# Side-chain replacements in a nanobody modelled against a Pseudomonas YCII-related protein

The target was a YCII-related domain-containing protein from Pseudomonas.

Target sequence: MLYAITLTYIESSDAINAVLDTHKNWLAHHLSTERILCAGPLAHGGGGFILAHAATLSEIEEMLADDPFVAEGLVRTDILAIQPALRATNFPGDWAEGAKPIAPGQG

Starting nanobody, numbered sequentially along the chain: DVQLQESGGGLVQAGGSLRLSCAASGSISRFFIVGWWRQAPGKEREFVARISRSGRIKLADSVKGRFTISIDSAENTLALQMNRLKPEDTAVYYCFANRSSSYWGQGTQVTVSS

Folding the sequences together gives this model.
Amino acid sequence: MLYAITLTYIESSDAINAVLDTHKNWLAHHLSTERILCAGPLAHGGGGFILAHAATLSEIEEMLADDPFVAEGLVRTDILAIQPALRATNFPGDWAEGAKPIAPGQG
Amino acid sequence: DVQLQESGGGLVQAGGSLRLSCAASGSISRFFIVGWWRQAPGKEREFVARISRSGRIKLADSVKGRFTISIDSAENTLALQMNRLKPEDTAVYYCFANRSSSYWGQGTQVTVSS
């Protein structure tokens, strides 16, 4: 299952910056294990976004509990669980199990 | 399936004290953030106090020095001790918890008479 995760800042920039390097190391670890698929700041500001996959929501919540942003209460977390139905053919199938691949121009 | 229930609201004279409690259907220690918001008639819901999972506490400026937030792990409850209450503190007080989603209690009325 895919999980769309939004982290919304609820503390000052100084508090966020104090743990930012530790947060980036946490991201890098979970990217290297392919639990996190991509992550980045929200384009309008005020937080970040993480796309991850796991068998259960509990696995995602355990991963987030170790994020210094979450552990220190600097963000509000919102998680959408997504059962992928469709995927582009170049999107890795292991990250969208059960999704129907759709090729360009398929109609 | 997360249920939050507030208690301890009521009528109190200015300068008085009240203690609000919030019981959770699951372990309160599993949430990333727990706290209290309040809403006065005709106004938007506003932040009062929160605790993070690491124990970091934040209070709104308007209640600093008067309100104390705490978790009773043995009773699995979140508490708000409200001292030196003012008429401006009159509101419905909501328990709040966040993990994968945000959860709200139904609210408890606090009325501070002058």

Every structure was predicted and every effect was judged by comparing modelled interfaces, so nothing here was measured.

## 1. S100L

With S100L, predicted binding deteriorated sharply relative to the starting design, which served as the template. In the binder's CDR3 loop, Ser100 had rested against target Leu57 and Ile79 and shared a backbone hydrogen bond with Ile79. Leucine would seem to suit such hydrophobic neighbours, yet the variant could not be placed reliably on the target. The contacts did not explain the loss.

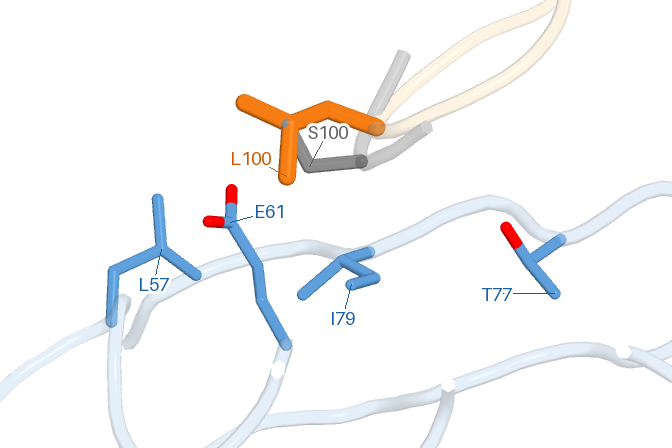
S100L near target Leu57, Glu61, Thr77 and Ile79, with the old side chain in gray, the new one in orange and target residues in blue. Dashes in these pictures mark polar contacts in a single prediction; the text goes by what most predictions agree on, which may be fewer bonds.

## 2. R50K, S100Q and S102N

The binder bearing R50K, S100Q and S102N was predicted to engage the target far less tightly than the template. Arg50, in CDR2, had formed a salt bridge with target Glu11 and a hydrogen bond to the Ile10 backbone, while Ser102, in CDR3, had only grazed target Arg76 and Asp78. Lysine preserved the charge and both serines became larger amides, but no credible complex emerged to show which replacement mattered.

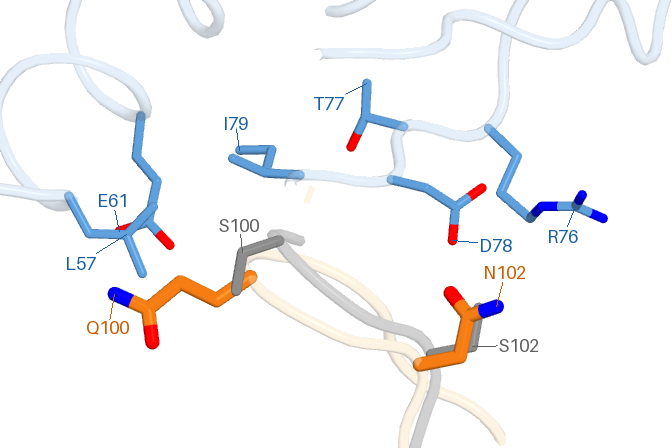
S100Q and S102N, overlaid on the template's pose, near target Leu57, Arg76, Asp78 and Ile79.

## 3. R99H

The next variant carried R99H, which greatly hurt predicted binding. Arg99, in CDR3, had made a salt bridge with target Glu61 and a hydrogen bond from its backbone to Thr77. Histidine is shorter and mostly uncharged, and the variant had no dependable binding mode. In this version of the loop, the arginine may have been needed as an anchor.

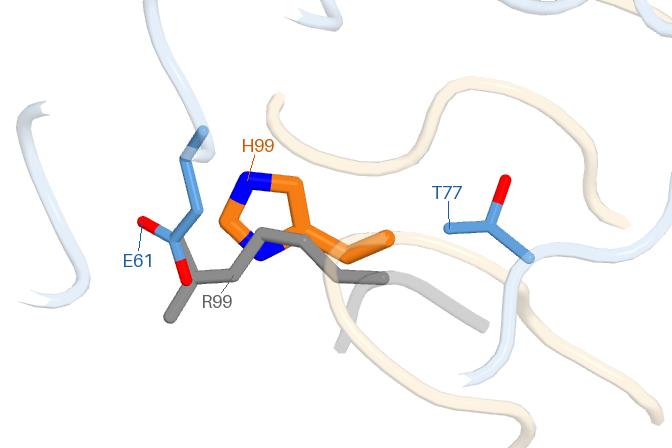
R99H beside target Glu61 and Thr77.

## 4. F32L, R50V and R99K

Together, F32L, R50V and R99K left the binder's modelled hold on the target much looser. Phe32, in CDR1, had lain across target Glu61, Leu64, Ala65, Val70 and Thr77, a largely nonpolar patch that leucine would probably cover less fully. Valine also removed the charge at binder position 50, and lysine altered the group facing target Glu61. With the resulting complex uncertain, these effects could not be separated.

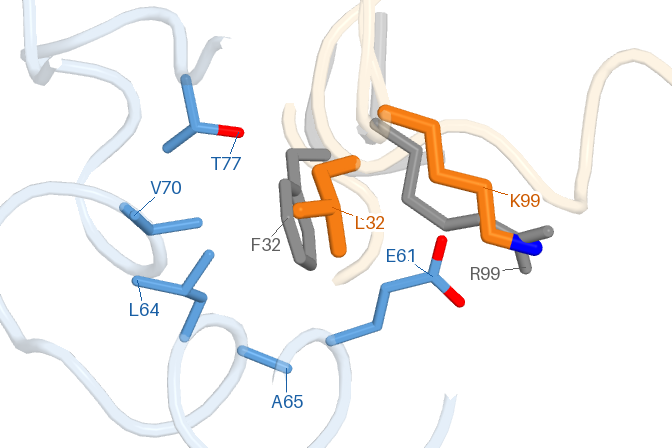
F32L and R99K among target Glu61, Leu64, Ala65, Val70 and Thr77.

## 5. R53K, R56P and N98D

After R53K, R56P and N98D, the predicted interface was far less stable, and its geometry was unresolved. In CDR2, Arg53 had been peripheral and Arg56 had leaned on target Glu72. Asn98, in CDR3, had lain against target Arg76 and hydrogen-bonded to Thr77, including its backbone. Aspartate lacks the amide's hydrogen-bond donor and proline restricts the main chain, so either might have contributed.

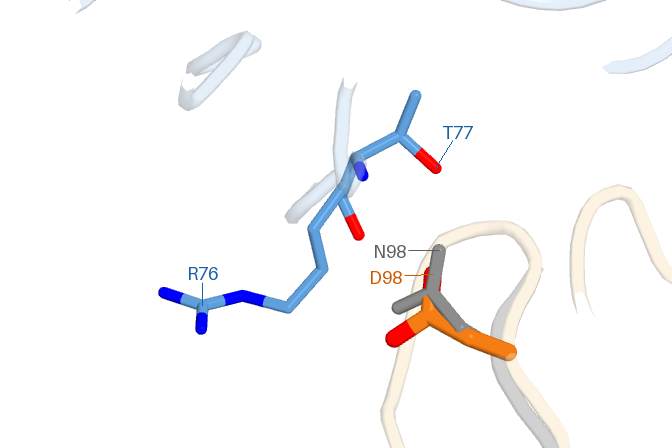
N98D, overlaid on the template's pose, beside target Arg76 and Thr77.

## 6. S54V, N98E and S100Y

The combination of S54V, N98E and S100Y severely compromised predicted affinity. Ser54, in CDR2, had hydrogen-bonded to the backbone of target Ala71. The variant lost that hydroxyl, exchanged the amide facing target Thr77 for an acid, and introduced a bulky ring at binder position 100. Disruption of CDR3 was a plausible cause, although no trustworthy pose was available to support it.

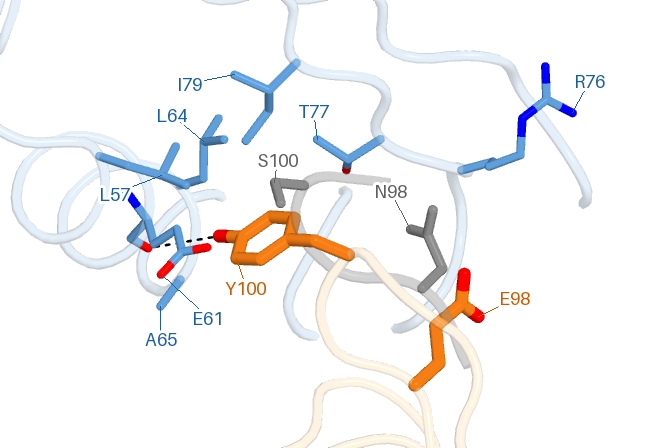
S100Y and N98E near target Leu57, Glu61, Leu64, Arg76, Thr77 and Ile79.

## 7. R30V, F32L and S54Y

With R30V, F32L and S54Y, computed binding deteriorated steeply, leaving no well-defined complex. Arg30, in CDR1, had made no lasting contact, whereas binder Phe32 and Ser54 had both engaged helical residues of the target. This second loss involving F32L was consistent with a need for the aromatic ring, but the accompanying replacements prevented attribution.

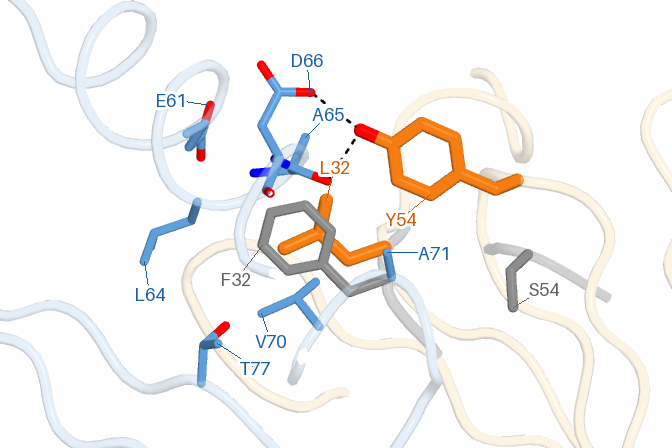
F32L and S54Y near target Leu64, Ala65, Asp66, Val70 and Ala71.

## 8. S54A

The binder bearing S54A was predicted to engage the target about as tightly as the template. The hydrogen bonds from binder Ser54 to target Ala71 gave way to simple packing, and binder Lys58 settled against its salt-bridge partner, target Glu11. Those hydrogen bonds therefore appeared dispensable, or were offset by the new packing. The replacement was not carried forward.

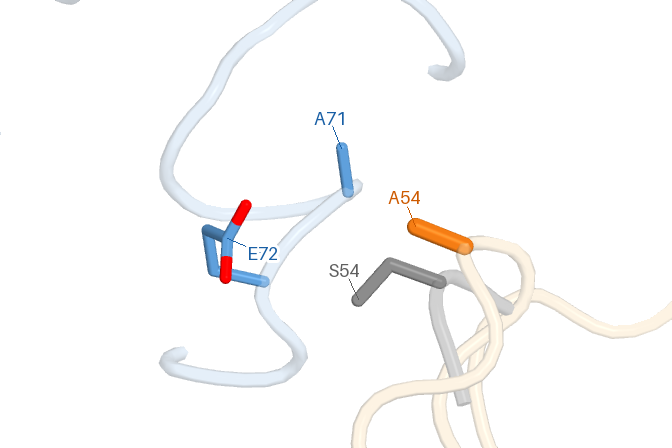
S54A beside target Ala71 and Glu72.

## 9. S52A, S100D and S102P

Another variant combined S52A, S100D and S102P, which badly hurt predicted binding. Ser52, in CDR2, had only brushed target Ala71, Glu72 and Gly73. In CDR3, aspartate brought a charge to a position facing target Leu57 and Ile79, and proline may have distorted the loop. Both explanations remained conjectural, because the binder found no convincing position on the target.

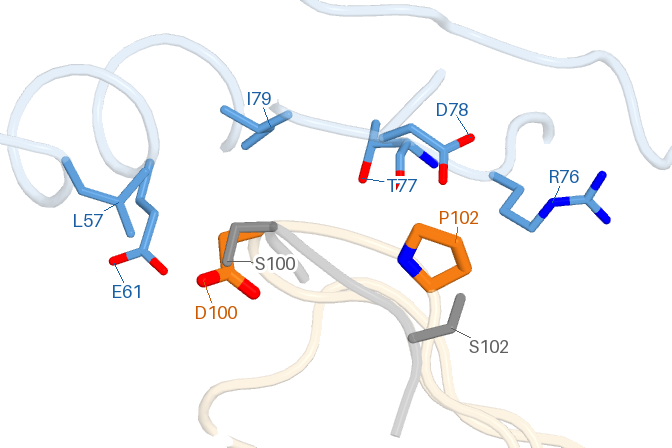
S100D and S102P near target Leu57, Glu61, Arg76, Asp78 and Ile79.

## 10. R53A

R53A left the modelled hold on the target essentially as it was. Binder Arg53 had made glancing contact with target Ala65 and Ala71, and alanine still skimmed Ala71. The long, charged side chain apparently contributed little at this edge of the interface, and the template was retained.

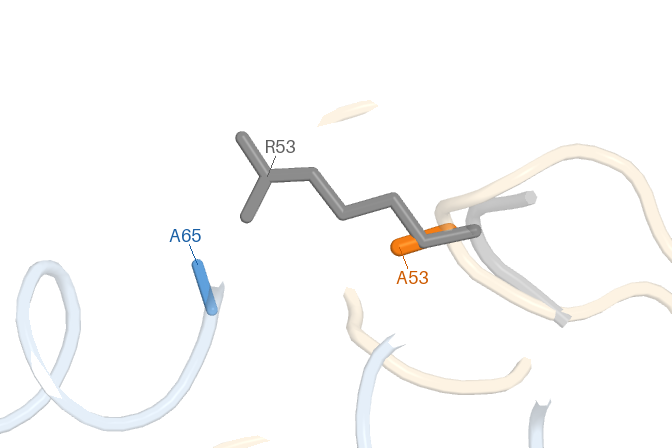
R53A near target Ala65.

## 11. S100G

The interface after S100G was predicted to be less stable. Binder Gly100 kept the backbone hydrogen bond with target Ile79 and added one to Thr77, but the packing against Leu57 and Ile79 disappeared. Backbone bonding alone thus seemed insufficient at this position, and the flexibility of glycine may have added to the cost.

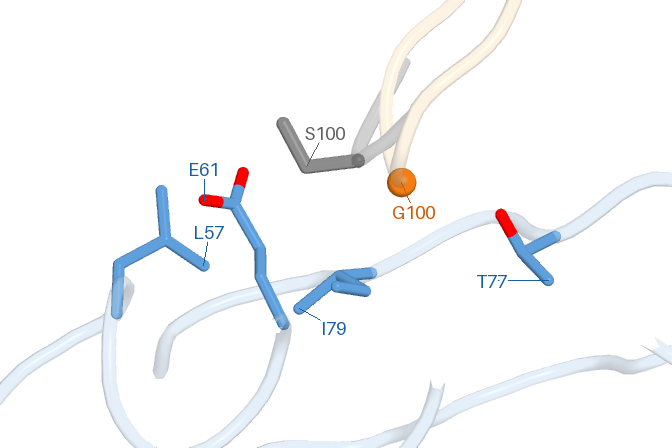
S100G near target Leu57, Glu61, Thr77 and Ile79.

## 12. S54R

The S54R replacement spared predicted affinity without improving it, and was not adopted. Like alanine, arginine traded the serine's hydrogen bonds for packing against target Ala71. Tolerance of such different side chains suggested that binder position 54 had room to spare, perhaps because it opened toward solvent.

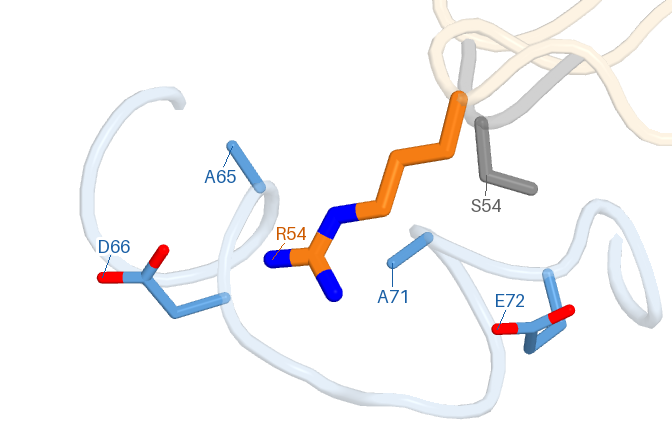
S54R near target Ala65, Asp66, Ala71 and Glu72.

## 13. S100L, S101G and S102D

With S100L, S101G and S102D, predicted binding improved, and this variant became the template. Binder Leu100 lay against target Glu61, Leu64 and Ile79, and its backbone bonded to Thr77, where that of serine had bonded to Ile79. Binder Gly101, replacing a serine with no stable contact, paired with the backbone of target Thr77. Binder Asp102 formed a salt bridge with target Arg76, despite the like charge of Asp78 nearby. In CDR2, Ser54 gained a hydrogen bond to target Glu72.

Because S100L alone had been so damaging, its effect evidently depended on its neighbours. Glycine may have allowed a backbone conformation that seated the leucine, with aspartate securing the loop, but no single replacement could be credited.

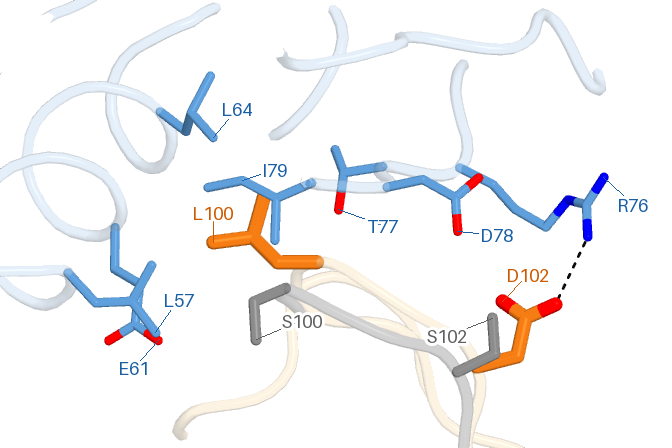
S100L and S102D among target Glu61, Leu64, Arg76, Thr77, Asp78 and Ile79.

## 14. N98Q

The binder bearing N98Q was expected to engage the target less tightly than the new template. Glutamine retained contact with target Arg76 and the bond to the Thr77 backbone, but lost the other hydrogen bond to that residue. Binder Leu100 and Gly101 also lost their backbone bonds to Thr77, and the leucine shifted from target Leu64 to Leu57. One extra methylene apparently displaced the loop, and a new contact between binder Arg56 and target Leu74 did not compensate.

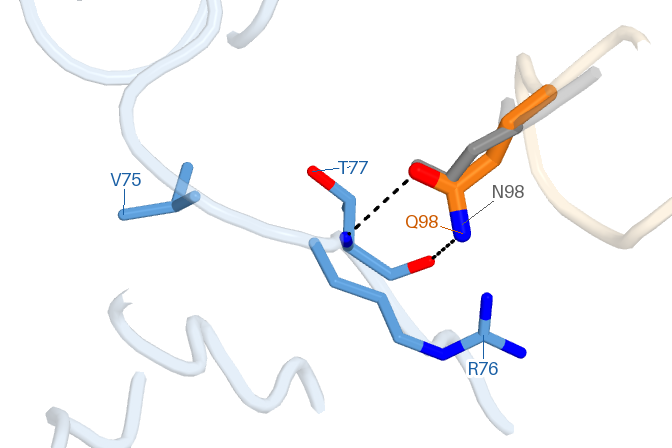
N98Q beside target Val75, Arg76 and Thr77.

## 15. D102Y

D102Y was examined next, and it hurt predicted binding severely. Binder Asp102 had paired with target Arg76, whereas the tyrosine variant yielded no reliable complex. Serine had been tolerated here in the starting design, so the remodelled loop may have come to depend on the salt bridge, or the ring may simply have been too large.

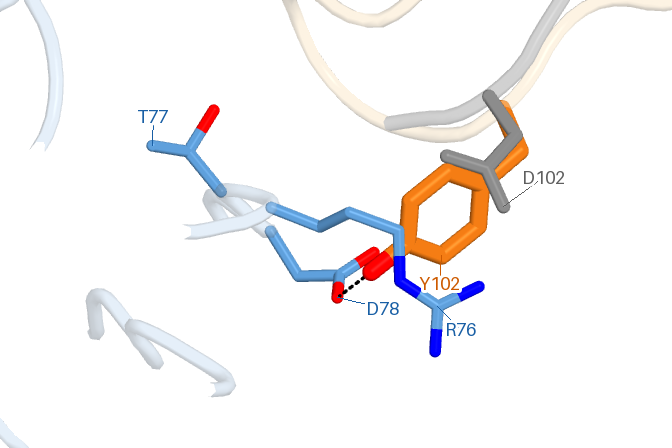
D102Y beside target Arg76, Thr77 and Asp78.

## 16. R50N

R50N left the computed hold on the target about where it had been, and was not kept. Asparagine gave up the salt bridge with target Glu11 and the hydrogen bond to Ile10, which it now scarcely reached. Binder Lys58 gained packing against Glu11 and may have compensated. Despite its extensive contacts, binder Arg50 did not appear essential in this template.

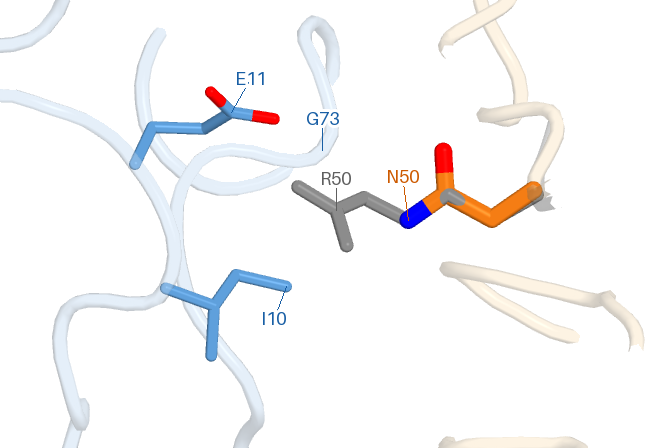
R50N near target Ile10, Glu11 and Gly73.

## 17. S52A

The modelled interface after S52A was plausibly more stable, and the variant became the template. By this stage, binder Ser52 had been hydrogen-bonded to the backbone of target Ala71 and resting against Glu72; alanine kept only the latter contact. The contacts did not explain the gain, although the bond may not have repaid the cost of stripping water from the hydroxyl. The result also suggested that the CDR3 replacements had caused the loss in variant 9, albeit on a different template.

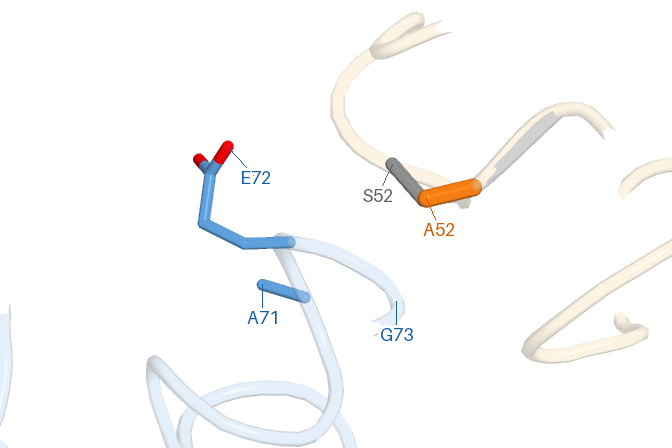
S52A beside target Ala71, Glu72 and Gly73.

## 18. R99H

Applied to this template, R99H boosted predicted affinity and was retained. Binder Arg99 had lain against target Glu61 in a salt bridge, which histidine replaced with a hydrogen bond. That exchange alone did not account for an improvement, particularly as the same replacement had been very harmful in variant 3. With binder residues 100 to 102 now supporting the loop, the arginine may have become unnecessary, and a shorter side chain may have cost less to immobilize.

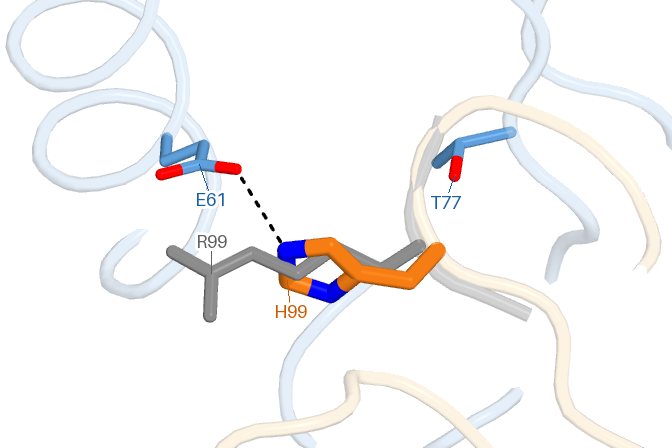
R99H near target Glu61 and Thr77.

## The resulting design and the preferences of the target

The best design was variant 18, which carried S52A, R99H, S100L, S101G and S102D. Its complex was modelled with confidence, and its predicted binding was far better than that of the starting nanobody.

Final sequence: DVQLQESGGGLVQAGGSLRLSCAASGSISRFFIVGWWRQAPGKEREFVARIARSGRIKLADSVKGRFTISIDSAENTLALQMNRLKPEDTAVYYCFANHLGDYWGQGTQVTVSS

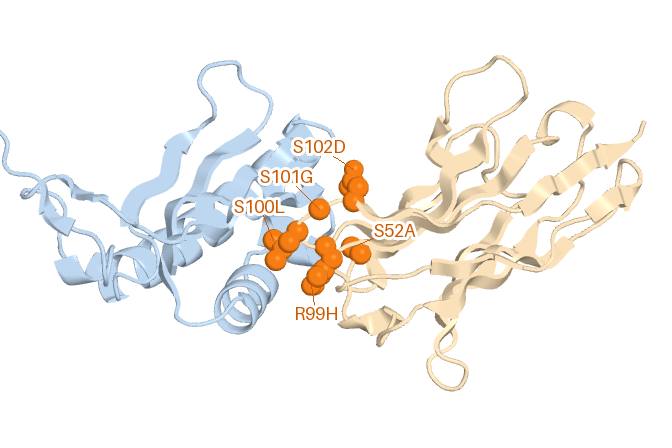
The whole final complex, with the target in pale blue, the binder in pale orange and side chains that differ from the start as orange spheres.

The predictions favored a CDR3 fitted closely to the target strand from Arg76 to Ile79. This meant asparagine at binder position 98 to bond with target Thr77, and leucine at 100 to cover target Leu64 and Ile79, accompanied by glycine at 101 for backbone pairing and aspartate at 102 opposite target Arg76. Position 99 called for a hydrogen-bonding partner for target Glu61: arginine in the original loop, but preferably histidine in the later template.

Outside CDR3, the favored design retained Phe32 on the target patch around Leu64, Ala65 and Val70, although that ring was never replaced in isolation. Alanine was preferred to serine at binder position 52, while positions 50, 53 and 54 tolerated the single replacements tried. The predictions argued against lengthening Asn98 to glutamine, removing the side chain at 100, placing tyrosine at 102, or introducing Leu100 or His99 alone into the original loop.